The site on the transcriptional repressor SdpR poses a mixed chemical problem. Its strands and loops present flexible, positively charged lysine and arginine side chains beside the rings of histidine, tyrosine and proline, so a binder has to accommodate charge, nonpolar surface and exposed backbone together. All structures and binding outcomes here are computed predictions, and none comes from an assay.

Target sequence: MLPRVKSSRTDSVFGALANPTRRDILDLLLDGPRTVVALAERFDMARPSVSEHLKVLRECGLVNEHKRGRFRYYHVNPEPLQQLSTWLSPYERFWRERLTALGDVLDEMEDQ

Starting antibody Fv, heavy and light variable domains: VH: QVQLLQGGAGLLKPSETLSLTCAVYGGSLSDYFWSWIRQPPGKGLEWIGEILVNTIITYNPSLESRISISVDTSKNQVFLRVRFVTAADTAVYFCSGADLWNQDNNGMGIWGQGTMVTVSS VL: DIVMTQSPLSLPVTPGEPASISCRSSQSVVDDDGDSLLVWYLQKPGQAPHLLIYLASKLYSGVPGRFSGSGSGTDFTLKISRVEVEDVGVYYCMQNLDPPYTFGQGTKLEIK

Structure prediction before any mutation:
């Protein structure tokens, strides 16, 4: 994990996003920065559990932490998601082509 | 480079509401903690409060009952309102920003030019 | 509230000579990471304050290297190795550990 994940951003981002809780955390952070306490309260989770998720997200670059006074705020960094968008692009074209072809077949059947 | 331009009323009567604006150029409101600080003539600085958009607003407890800090994201502006002003509220009012991204956000790196507010006695 | 006390309140200096300003907090301004949340500002005549030092000792971007900060916990010092004419103004320390964030009284640096 460590050598490969640190040398490949795409692999670590996919790993971080495989967990539904981490995806929900990212969705909430789109509205603005949050502390561990605020996230634990929102998700009804123990603070160590939230901290562990944030560590995974931070290590792959999907969140950054920021100190203000005695508090740490976590905020989303969407830049690594651009790598996923690039990776997904051929698959989106693949499905689009299949759905278009199906539509054409259905139209031909109806014109019969 | 982010720049702050302040506006708002300069002369008030007692019991009126002070309203100040801080227009933000060259940056996003969500990338900064925005603070208001005031300085009575010839005196030191007093922190009024700060806002992190969509997250938290923190006020100086000494002023909390009379103040509000808000934003208008469509106009990229930060606002301060101080209700029921007295002569003690006479000061230069500054808006300032602390960058979320670059400096651990431990100091206010950008400042407006200041707005002199005078409350008649 | 954390009270910040500066000394001296007035500091006449000759250009080219060093200057030193003390700031003392009524209680520790150290966060959970061991960082001292102490900031130094300079307010030149007729201007808004501008940031010199953050985290007690780190020089803000664009600030001349003749400025330095030191100290930890409750006792802090700002030093200017060789005062220049453009350094005149009022120097403020500020703690930003606990709201309300508080400033020292200011130290007026002026040319003899």
């Amino acid at each position: 994990m460590l050598p490969r994940v640190k040398s490949s951003r795409t692999d670590s981002v996919f790993g971080a996003l495989a967990n539904p809780t981490r995806r929900d955390i990212l969705d909430l952070l789109l509205d603005g920065p949050r502390t561990v306490v605020a996230l634990a309260e929102r998700f009804d989770m123990a603070r160590p559990s939230v901290s562990e998720h944030l560590k995974v997200l931070r290590e792959c670059g999907l969140v950054n932490e920021h100190k203000r006074g005695r508090f740490r705020y976590y905020h989303v960094n969407p830049e690594p998601l651009q790598q996923l968008s690039t990776w997904l692009s051929p698959y989106e074209r693949f499905w689009r082509e299949r759905l278009t072809a199906l539509g054409d077949v259905l139209d031909e059947m109806e014109d019969q | 480079q982010v720049q702050l331009l302040q506006g708002g009323a300069g002369l008030l009567k007692p019991s009126e509401t002070l309203s100040l604006t801080c227009a933000v150029y060259g940056g996003s409101l969500s990338d900064y903690f925005w603070s208001w600080i005031r300085q009575p003539p010839g005196k030191g600085l007093e922190w009024i409060g700060e806002i992190l958009v969509n997250t938290i607003i923190t006020y100086n407890p000494s002023l909390e009952s009379r103040i509000s800090i808000s934003v208008d994201t469509s106009k990229n502006q930060v606002f301060l309102r101080v209700r029921f002003v007295t002569a003690a509220d006479t000061a230069v009012y500054f808006c300032s920003g602390a960058d979320l991204w670059n400096q651990d956000n431990n100091g206010m790196g950008i400042w407006g030019q200041g707005t002199m507010v005078t409350v008649s006695s | 509230d954390i009270v910040m006390t500066q000394s001296p309140l007035s500091l006449p200096v000759t250009p080219g000579e060093p200057a030193s300003i003390s700031c003392r907090s009524s209680q520790s301004v150290v966060d959970d990471d061991g960082d001292s949340l102490l900031v130094w500002y300079l307010q030149k005549p007729g201007q808004a304050p501008h940031l010199l030092i953050y985290l007690a000792s780190k020089l803000y971007s664009g600030v001349p290297g003749r400025f330095s900060g030191s100290g930890s916990g409750t006792d802090f010092t700002l030093k200017i190795s060789r005062v220049e004419v453009e350094d005149v103004g009022v120097y403020y320390c500020m703690q930003n550990l606990d709201p309300p964030y508080t400033f020292g009284q200011g130290t007026k640096l002026e040319i003899k």

Numbering is sequential along each chain rather than by an antibody scheme. Antibody residues are marked heavy or light, and all others belong to the target. Each variant is made from, and compared with, the best design so far, called the template.

## Variant 1

Heavy Phe33Ile replaces a ring lying against target Arg68 and Tyr73, and heavy Asn105Asp alters a residue whose backbone hydrogen-bonds to Arg68. The predicted effect is neutral, and the template stays. Heavy Ile33 keeps only Arg68, while the heavy Asp105 backbone bonds to His66. New contacts, including a hydrogen bond from heavy Ser35 to Arg68, may offset the lost packing.

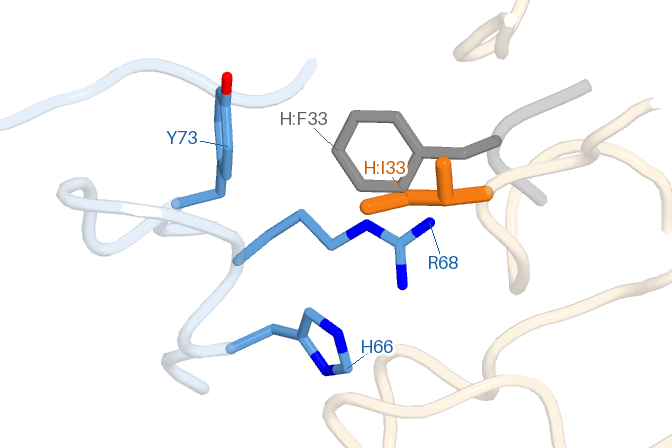
Heavy Phe33Ile with target His66, Arg68 and Tyr73, showing the old side chain in gray, the new one in orange and target residues in blue. Each close-up shows one of several predicted models, with close polar atoms joined by dashes; the text counts only contacts that most of the models share.

## Variant 2

Heavy Asp104Tyr changes a residue with no lasting target contact, and light Asp31Glu lengthens one that forms a salt bridge with Lys67. The variant is predicted to bind worse and is set aside. It cannot be placed reliably on the target, so contacts offer no explanation.

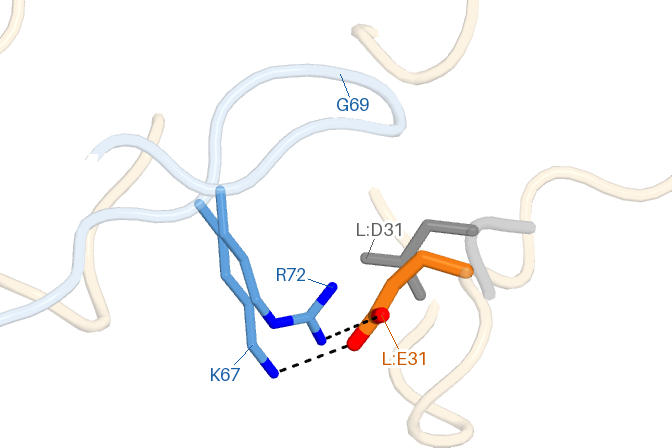
Light Asp31Glu with target Lys67, Gly69 and Arg72.

## Variant 3

Heavy Asp104Asn and light Asp31Asn turn the same two acids, one free and one paired with Lys67, into amides. Expected affinity is about the same, and the template is retained. Light positions 31 and 35 both lose their salt bridges to Lys67, which suggests some redundancy among the acids around this lysine.

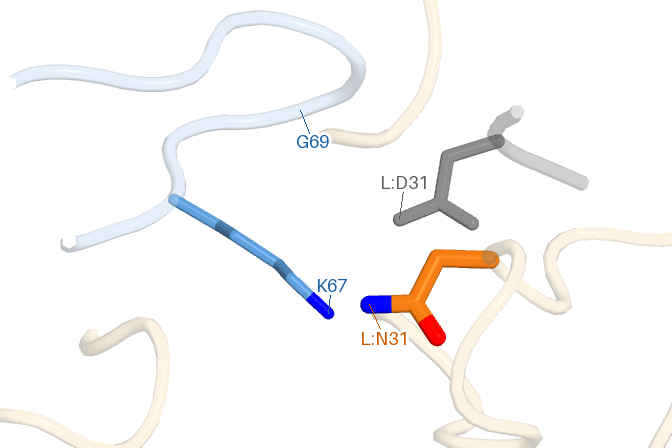
Light Asp31Asn with target Lys67 and Gly69.

## Variant 4

Heavy Phe33Gln removes the ring beside Arg68 and Tyr73, while heavy Asn54Gln extends a residue that grazes target Asp31 and Arg34. Predicted binding is comparable, so neither is kept. Heavy Gln33 rests on Arg68 and hydrogen-bonds to His66, plausibly trading packing for a polar contact. Heavy Gln54 finds no stable partner.

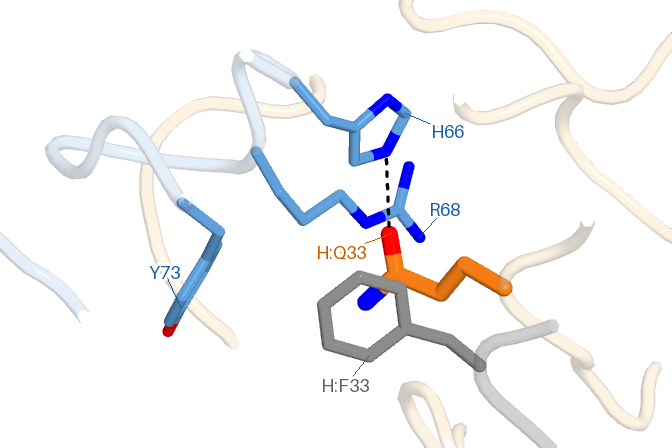
Heavy Phe33Gln with target His66, Arg68 and Tyr73.

## Variant 5

Light Asp33Asn and light Asp35Ile neutralize two partners of Lys67, the first of which also pairs with Arg72. Together they are expected to reduce affinity and are dropped. No dependable binding geometry emerges. Lost charge complementarity is a likely cause, although the substitutions are not tested separately.

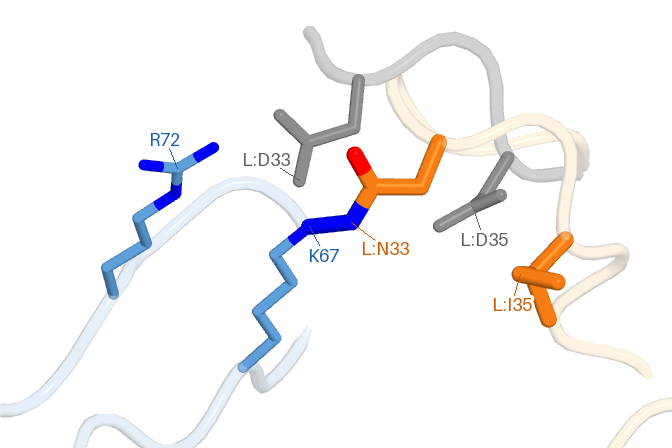
Light Asp33Asn and light Asp35Ile with target Lys67 and Arg72.

## Variant 6

Heavy Leu52Phe enlarges a side chain touching Pro33 and Tyr73, and light Asp31Ser replaces an acid paired with Lys67. The predicted effect is neutral, leaving the template in place. Heavy Phe52 meets Gly32 and Pro33, light Ser31 disengages, and heavy Thr55 loses its hydrogen bond to the Pro33 backbone. Packing of heavy Ile56 against Tyr73 and a backbone bond between light Asn96 and Gly69 may compensate.

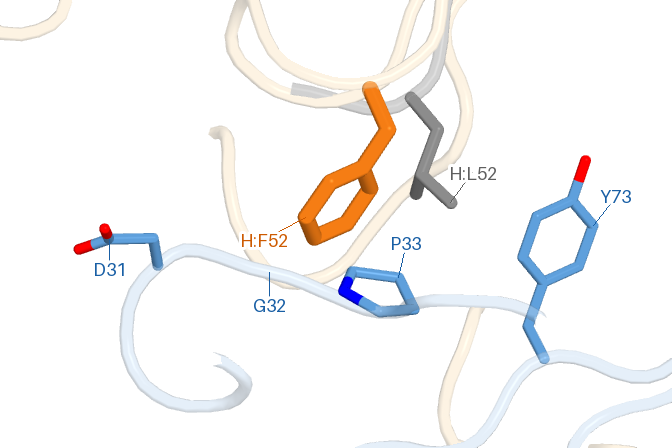
Heavy Leu52Phe with target Asp31, Gly32, Pro33 and Tyr73.

## Variant 7

Light Leu37Met changes the residue over Gly69, and light Asp98Thr replaces the salt-bridge partner of Arg70. This variant is expected to bind about as well as the template and is not adopted. Light Met37 reaches both Lys67 and Gly69, while light Thr98 hydrogen-bonds to Arg70, perhaps standing in for the ion pair.

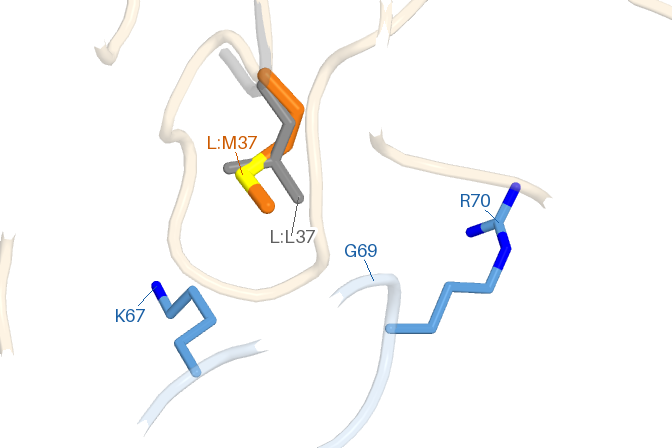
Light Leu37Met with target Lys67, Gly69 and Arg70.

## Variant 8

Heavy Asp104Glu lengthens an unengaged acid, and heavy Asn105Tyr adds a ring where the backbone bonds to Arg68. Predicted affinity is essentially unchanged, and neither carries forward. Heavy Tyr105 preserves the bond and leans on Lys67, apparently to little benefit, while heavy Glu104 stays free.

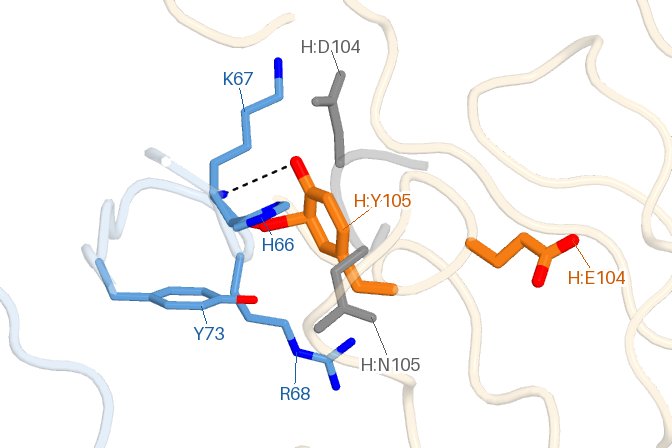
Heavy Asn105Tyr and heavy Asp104Glu with target His66, Lys67, Arg68 and Tyr73.

## Variant 9

Heavy Trp101Phe shrinks the ring against His75. Light Leu97Ile reshapes a residue that touches Arg70 and shares a backbone hydrogen bond with it. The predicted effect is positive, and this variant becomes the template. Both side chains keep their partners, though the light-chain hydrogen bond disappears. The heavy Leu100 backbone now bonds to His75, heavy Gln103 bonds to Asn64, and heavy Ile56 meets Tyr73. The smaller ring may let the third heavy-chain loop settle better, but either substitution could be responsible.

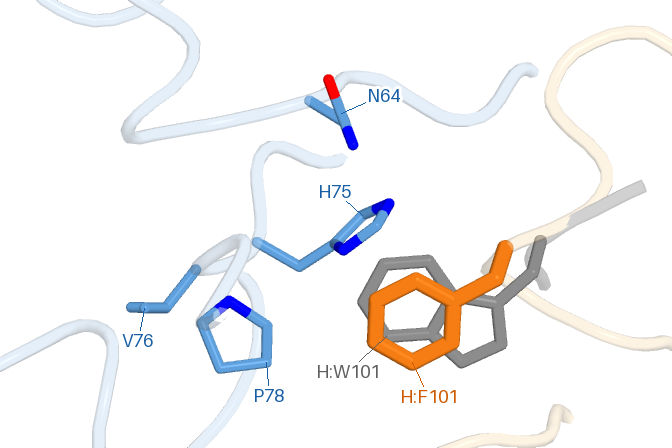
Heavy Trp101Phe with target Asn64, His75, Val76 and Pro78.

## Variant 10

Heavy Leu100Ile alters a residue holding His66 and His75 through packing and backbone hydrogen bonds, and heavy Gln103Pro removes the amide bonded to Asn64. The result is expected to be a weaker binder and is discarded. Heavy Ile100 keeps its bond to His66 but leaves His75 and lies against Pro33. Heavy Pro103 only brushes His66, and heavy Asn102 loses its backbone bond to that histidine. The more constrained residues seem to unseat the loop in this template.

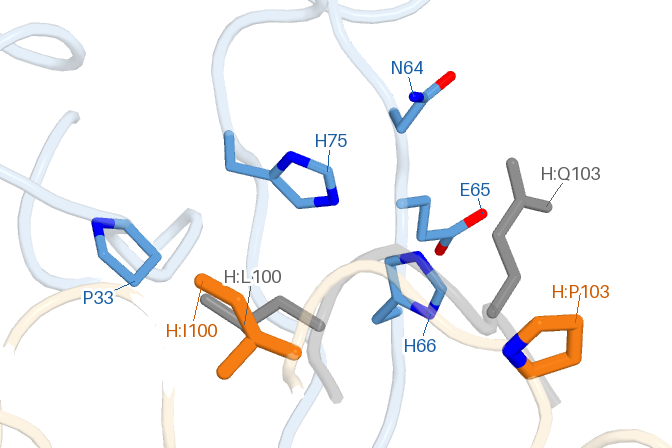
Heavy Leu100Ile and heavy Gln103Pro with target Pro33, Asn64, Glu65, His66 and His75.

## Variant 11

Heavy Ile56Val trims a side chain on Tyr73, and heavy Ala98Thr enlarges one that scarcely reaches Arg68. The pair is expected to enhance affinity and enters the template. Heavy Val56 still touches Tyr73, while heavy Thr98 both hydrogen-bonds to Arg68 and packs against it. This fuller hold on the arginine probably outweighs a lost bond between heavy Gln103 and Asn64, although the valine may also contribute.

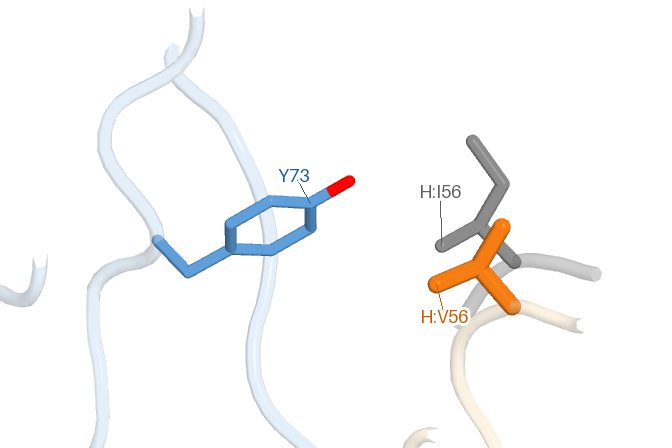
Heavy Ile56Val with target Tyr73.

## Variant 12

Heavy Phe33Leu removes a ring now contacting His66, Arg68 and Tyr73, and light Leu37Phe introduces one at the Gly69 contact. The predicted effect is negative, so the template stands. The antibody shifts on the target: heavy Leu33 lacks the His66 contact, light Phe37 lies against Lys67 and Arg68, and heavy Thr98 no longer packs against Arg68. Because earlier variants tolerate losing the heavy-chain ring, crowding by light Phe37 is plausible, but their template was different.

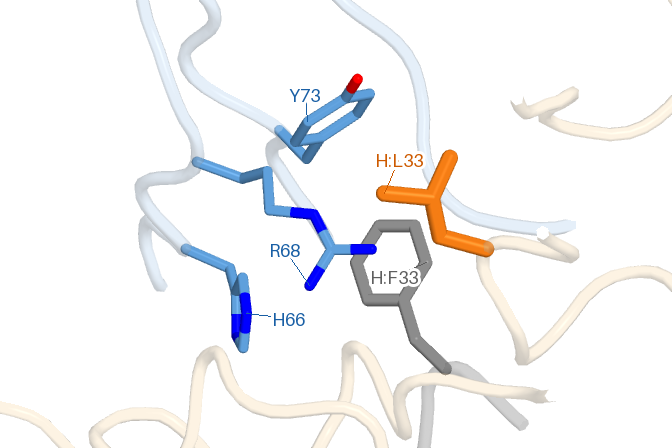
Heavy Phe33Leu with target His66, Arg68 and Tyr73.

## Variant 13

Heavy Asn105Gln lengthens a residue now at the fringe of His66, and heavy Asn106Thr changes one whose backbone bonds to Arg68. The variant is predicted to bind better and takes over as the template. Heavy Gln105 remains peripheral, whereas heavy Thr106 keeps the bond and adds packing against Lys67. Its methyl group may suit the lysine's hydrocarbon stem, though the paired change leaves the credit uncertain.

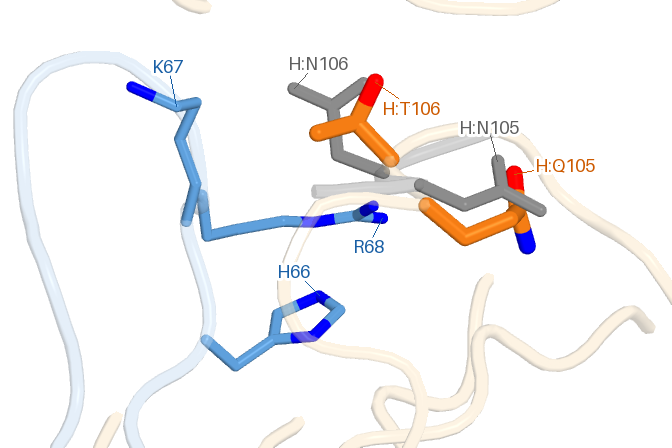
Heavy Asn106Thr and heavy Asn105Gln with target His66, Lys67 and Arg68.

## Variant 14

Heavy Leu100Ile and heavy Gln103Pro recur on the current template. Here heavy Leu100 still holds His66 and His75, while heavy Gln103 touches Glu65 and pairs backbone to backbone with Lys67. The variant is expected to be a stronger binder, and both substitutions are kept. Heavy Ile100 retains both histidines, and heavy Pro103 retains the Lys67 bond. Added contacts do not explain the gain. The substitutions adopted since variant 10 may favor a loop shape that these residues now stabilize rather than disturb.

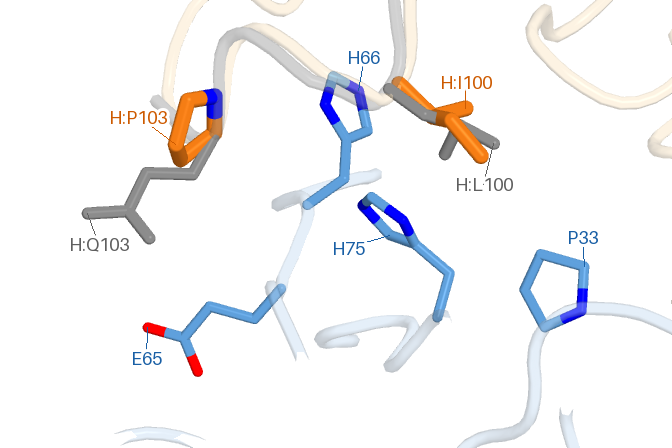
Heavy Leu100Ile and heavy Gln103Pro with target Pro33, Glu65, His66 and His75.

## Variant 15

Heavy Leu52Ile moves the branch point of a side chain on Pro33 and Tyr73, and heavy Pro103Gln reverts the residue bonded to the Lys67 backbone. These substitutions are expected to reduce affinity and are not retained. Both positions keep their partners, and heavy Gln103 regains Glu65. Nearby contacts form with target Asp31 and Arg34, but packing is lost between heavy Thr55 and Pro33 and between heavy Val56 and Tyr73. That rearrangement, or the loss of proline's rigidity, could be the cause.

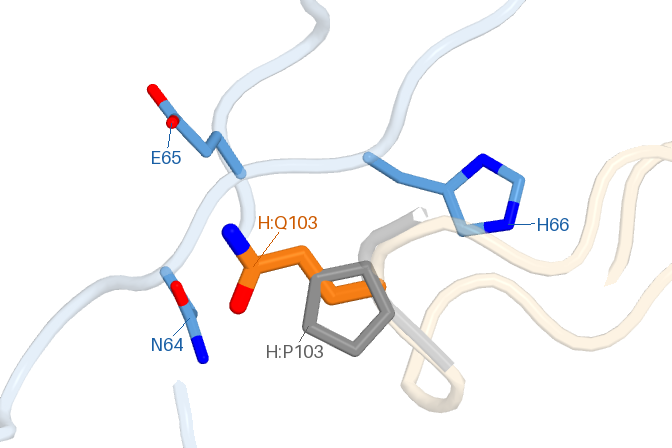
Heavy Pro103Gln with target Asn64, Glu65 and His66.

## Variant 16

Heavy Phe101Glu puts an acid in place of the ring on His75 and Pro78, and light Asp35Thr removes a charge paired with Lys67. The variant is predicted to bind far worse and is rejected. Its placement is too uncertain to assign contacts. Carboxylate is probably a poor replacement for aromatic packing, and the lost light-chain charge may add to the cost.

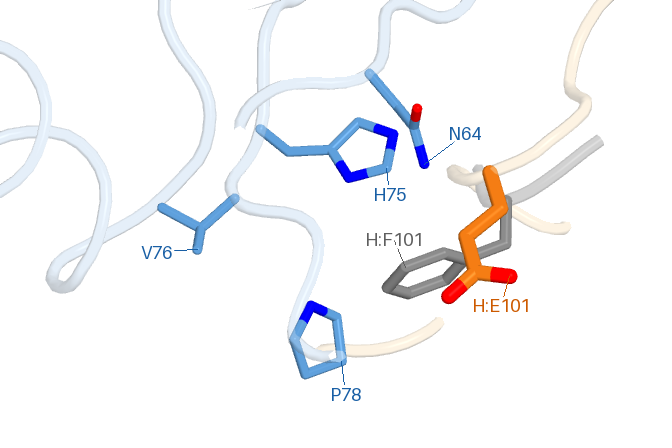
Heavy Phe101Glu, overlaid on the template's pose, with target Asn64, His75, Val76 and Pro78.

## Variant 17

Heavy Asp99Arg reverses a charge in marginal contact with His66, and heavy Asn102Gly strips the side chain from a residue whose backbone bonds to His66. The predicted effect is strongly negative, and the template is unchanged. Heavy Gly102 disengages, heavy Phe101 leaves Pro78, and Lys67 loses its bond with heavy Pro103 and its packing with heavy Thr106. Glycine's flexibility, a positive charge near a basic surface, or both may disrupt the loop.

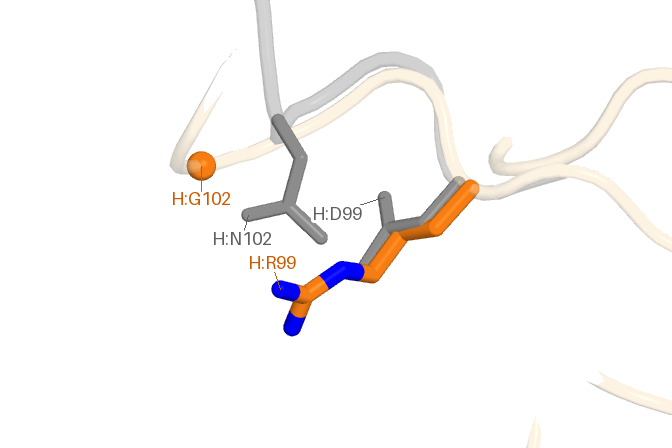
Heavy Asp99Arg and heavy Asn102Gly, with no target residue near enough to be drawn.

## The resulting design and what the site favors

Variant 14 is the best design overall and is predicted to bind far better than the starting antibody, with moderate confidence in its modelled interface. It carries heavy Ile56Val, Ala98Thr, Leu100Ile, Trp101Phe, Gln103Pro, Asn105Gln and Asn106Thr, together with light Leu97Ile.

Final sequence: VH: QVQLLQGGAGLLKPSETLSLTCAVYGGSLSDYFWSWIRQPPGKGLEWIGEILVNTVITYNPSLESRISISVDTSKNQVFLRVRFVTAADTAVYFCSGTDIFNPDQTGMGIWGQGTMVTVSS VL: DIVMTQSPLSLPVTPGEPASISCRSSQSVVDDDGDSLLVWYLQKPGQAPHLLIYLASKLYSGVPGRFSGSGSGTDFTLKISRVEVEDVGVYYCMQNIDPPYTFGQGTKLEIK

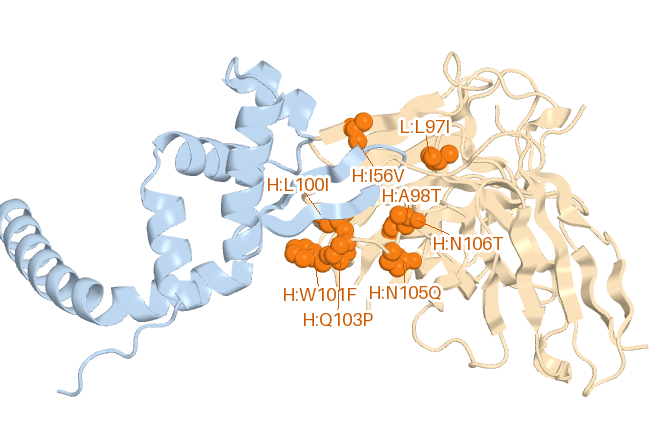
The whole final complex, with the target pale blue, the antibody pale orange and side chains that differ from the start as orange spheres.

The predictions favor a third heavy-chain loop whose backbone hydrogen-bonds to target His66, Lys67, Arg68 and His75. Its preferred side chains are compact: threonine at heavy 98 and 106 against Arg68 and Lys67, a branched hydrocarbon at heavy 100 against the histidines, and phenylalanine at heavy 101 against His75 and Pro78. These preferences all come from paired substitutions, and heavy Ile100 with heavy Pro103 is favored only after other changes are in place.

Around this loop, the models favor acids facing the basic residues: heavy Glu50 for Arg68, light Asp33 for Lys67 and Arg72, and light Asp35 for Lys67. Light Asp31 and light Asp98 appear more replaceable by small neutral polar residues. Heavy Phe33, Leu52, Thr55 and Val56 cover target Tyr73, while aliphatic side chains at light 37 and 97 suit Gly69 and Arg70.

The predictions argue against neutralizing light 33 and 35 together. With less certainty about the individual cause, they also disfavor a bulky ring at light 37, an acid at heavy 101, and arginine at heavy 99 combined with glycine at heavy 102.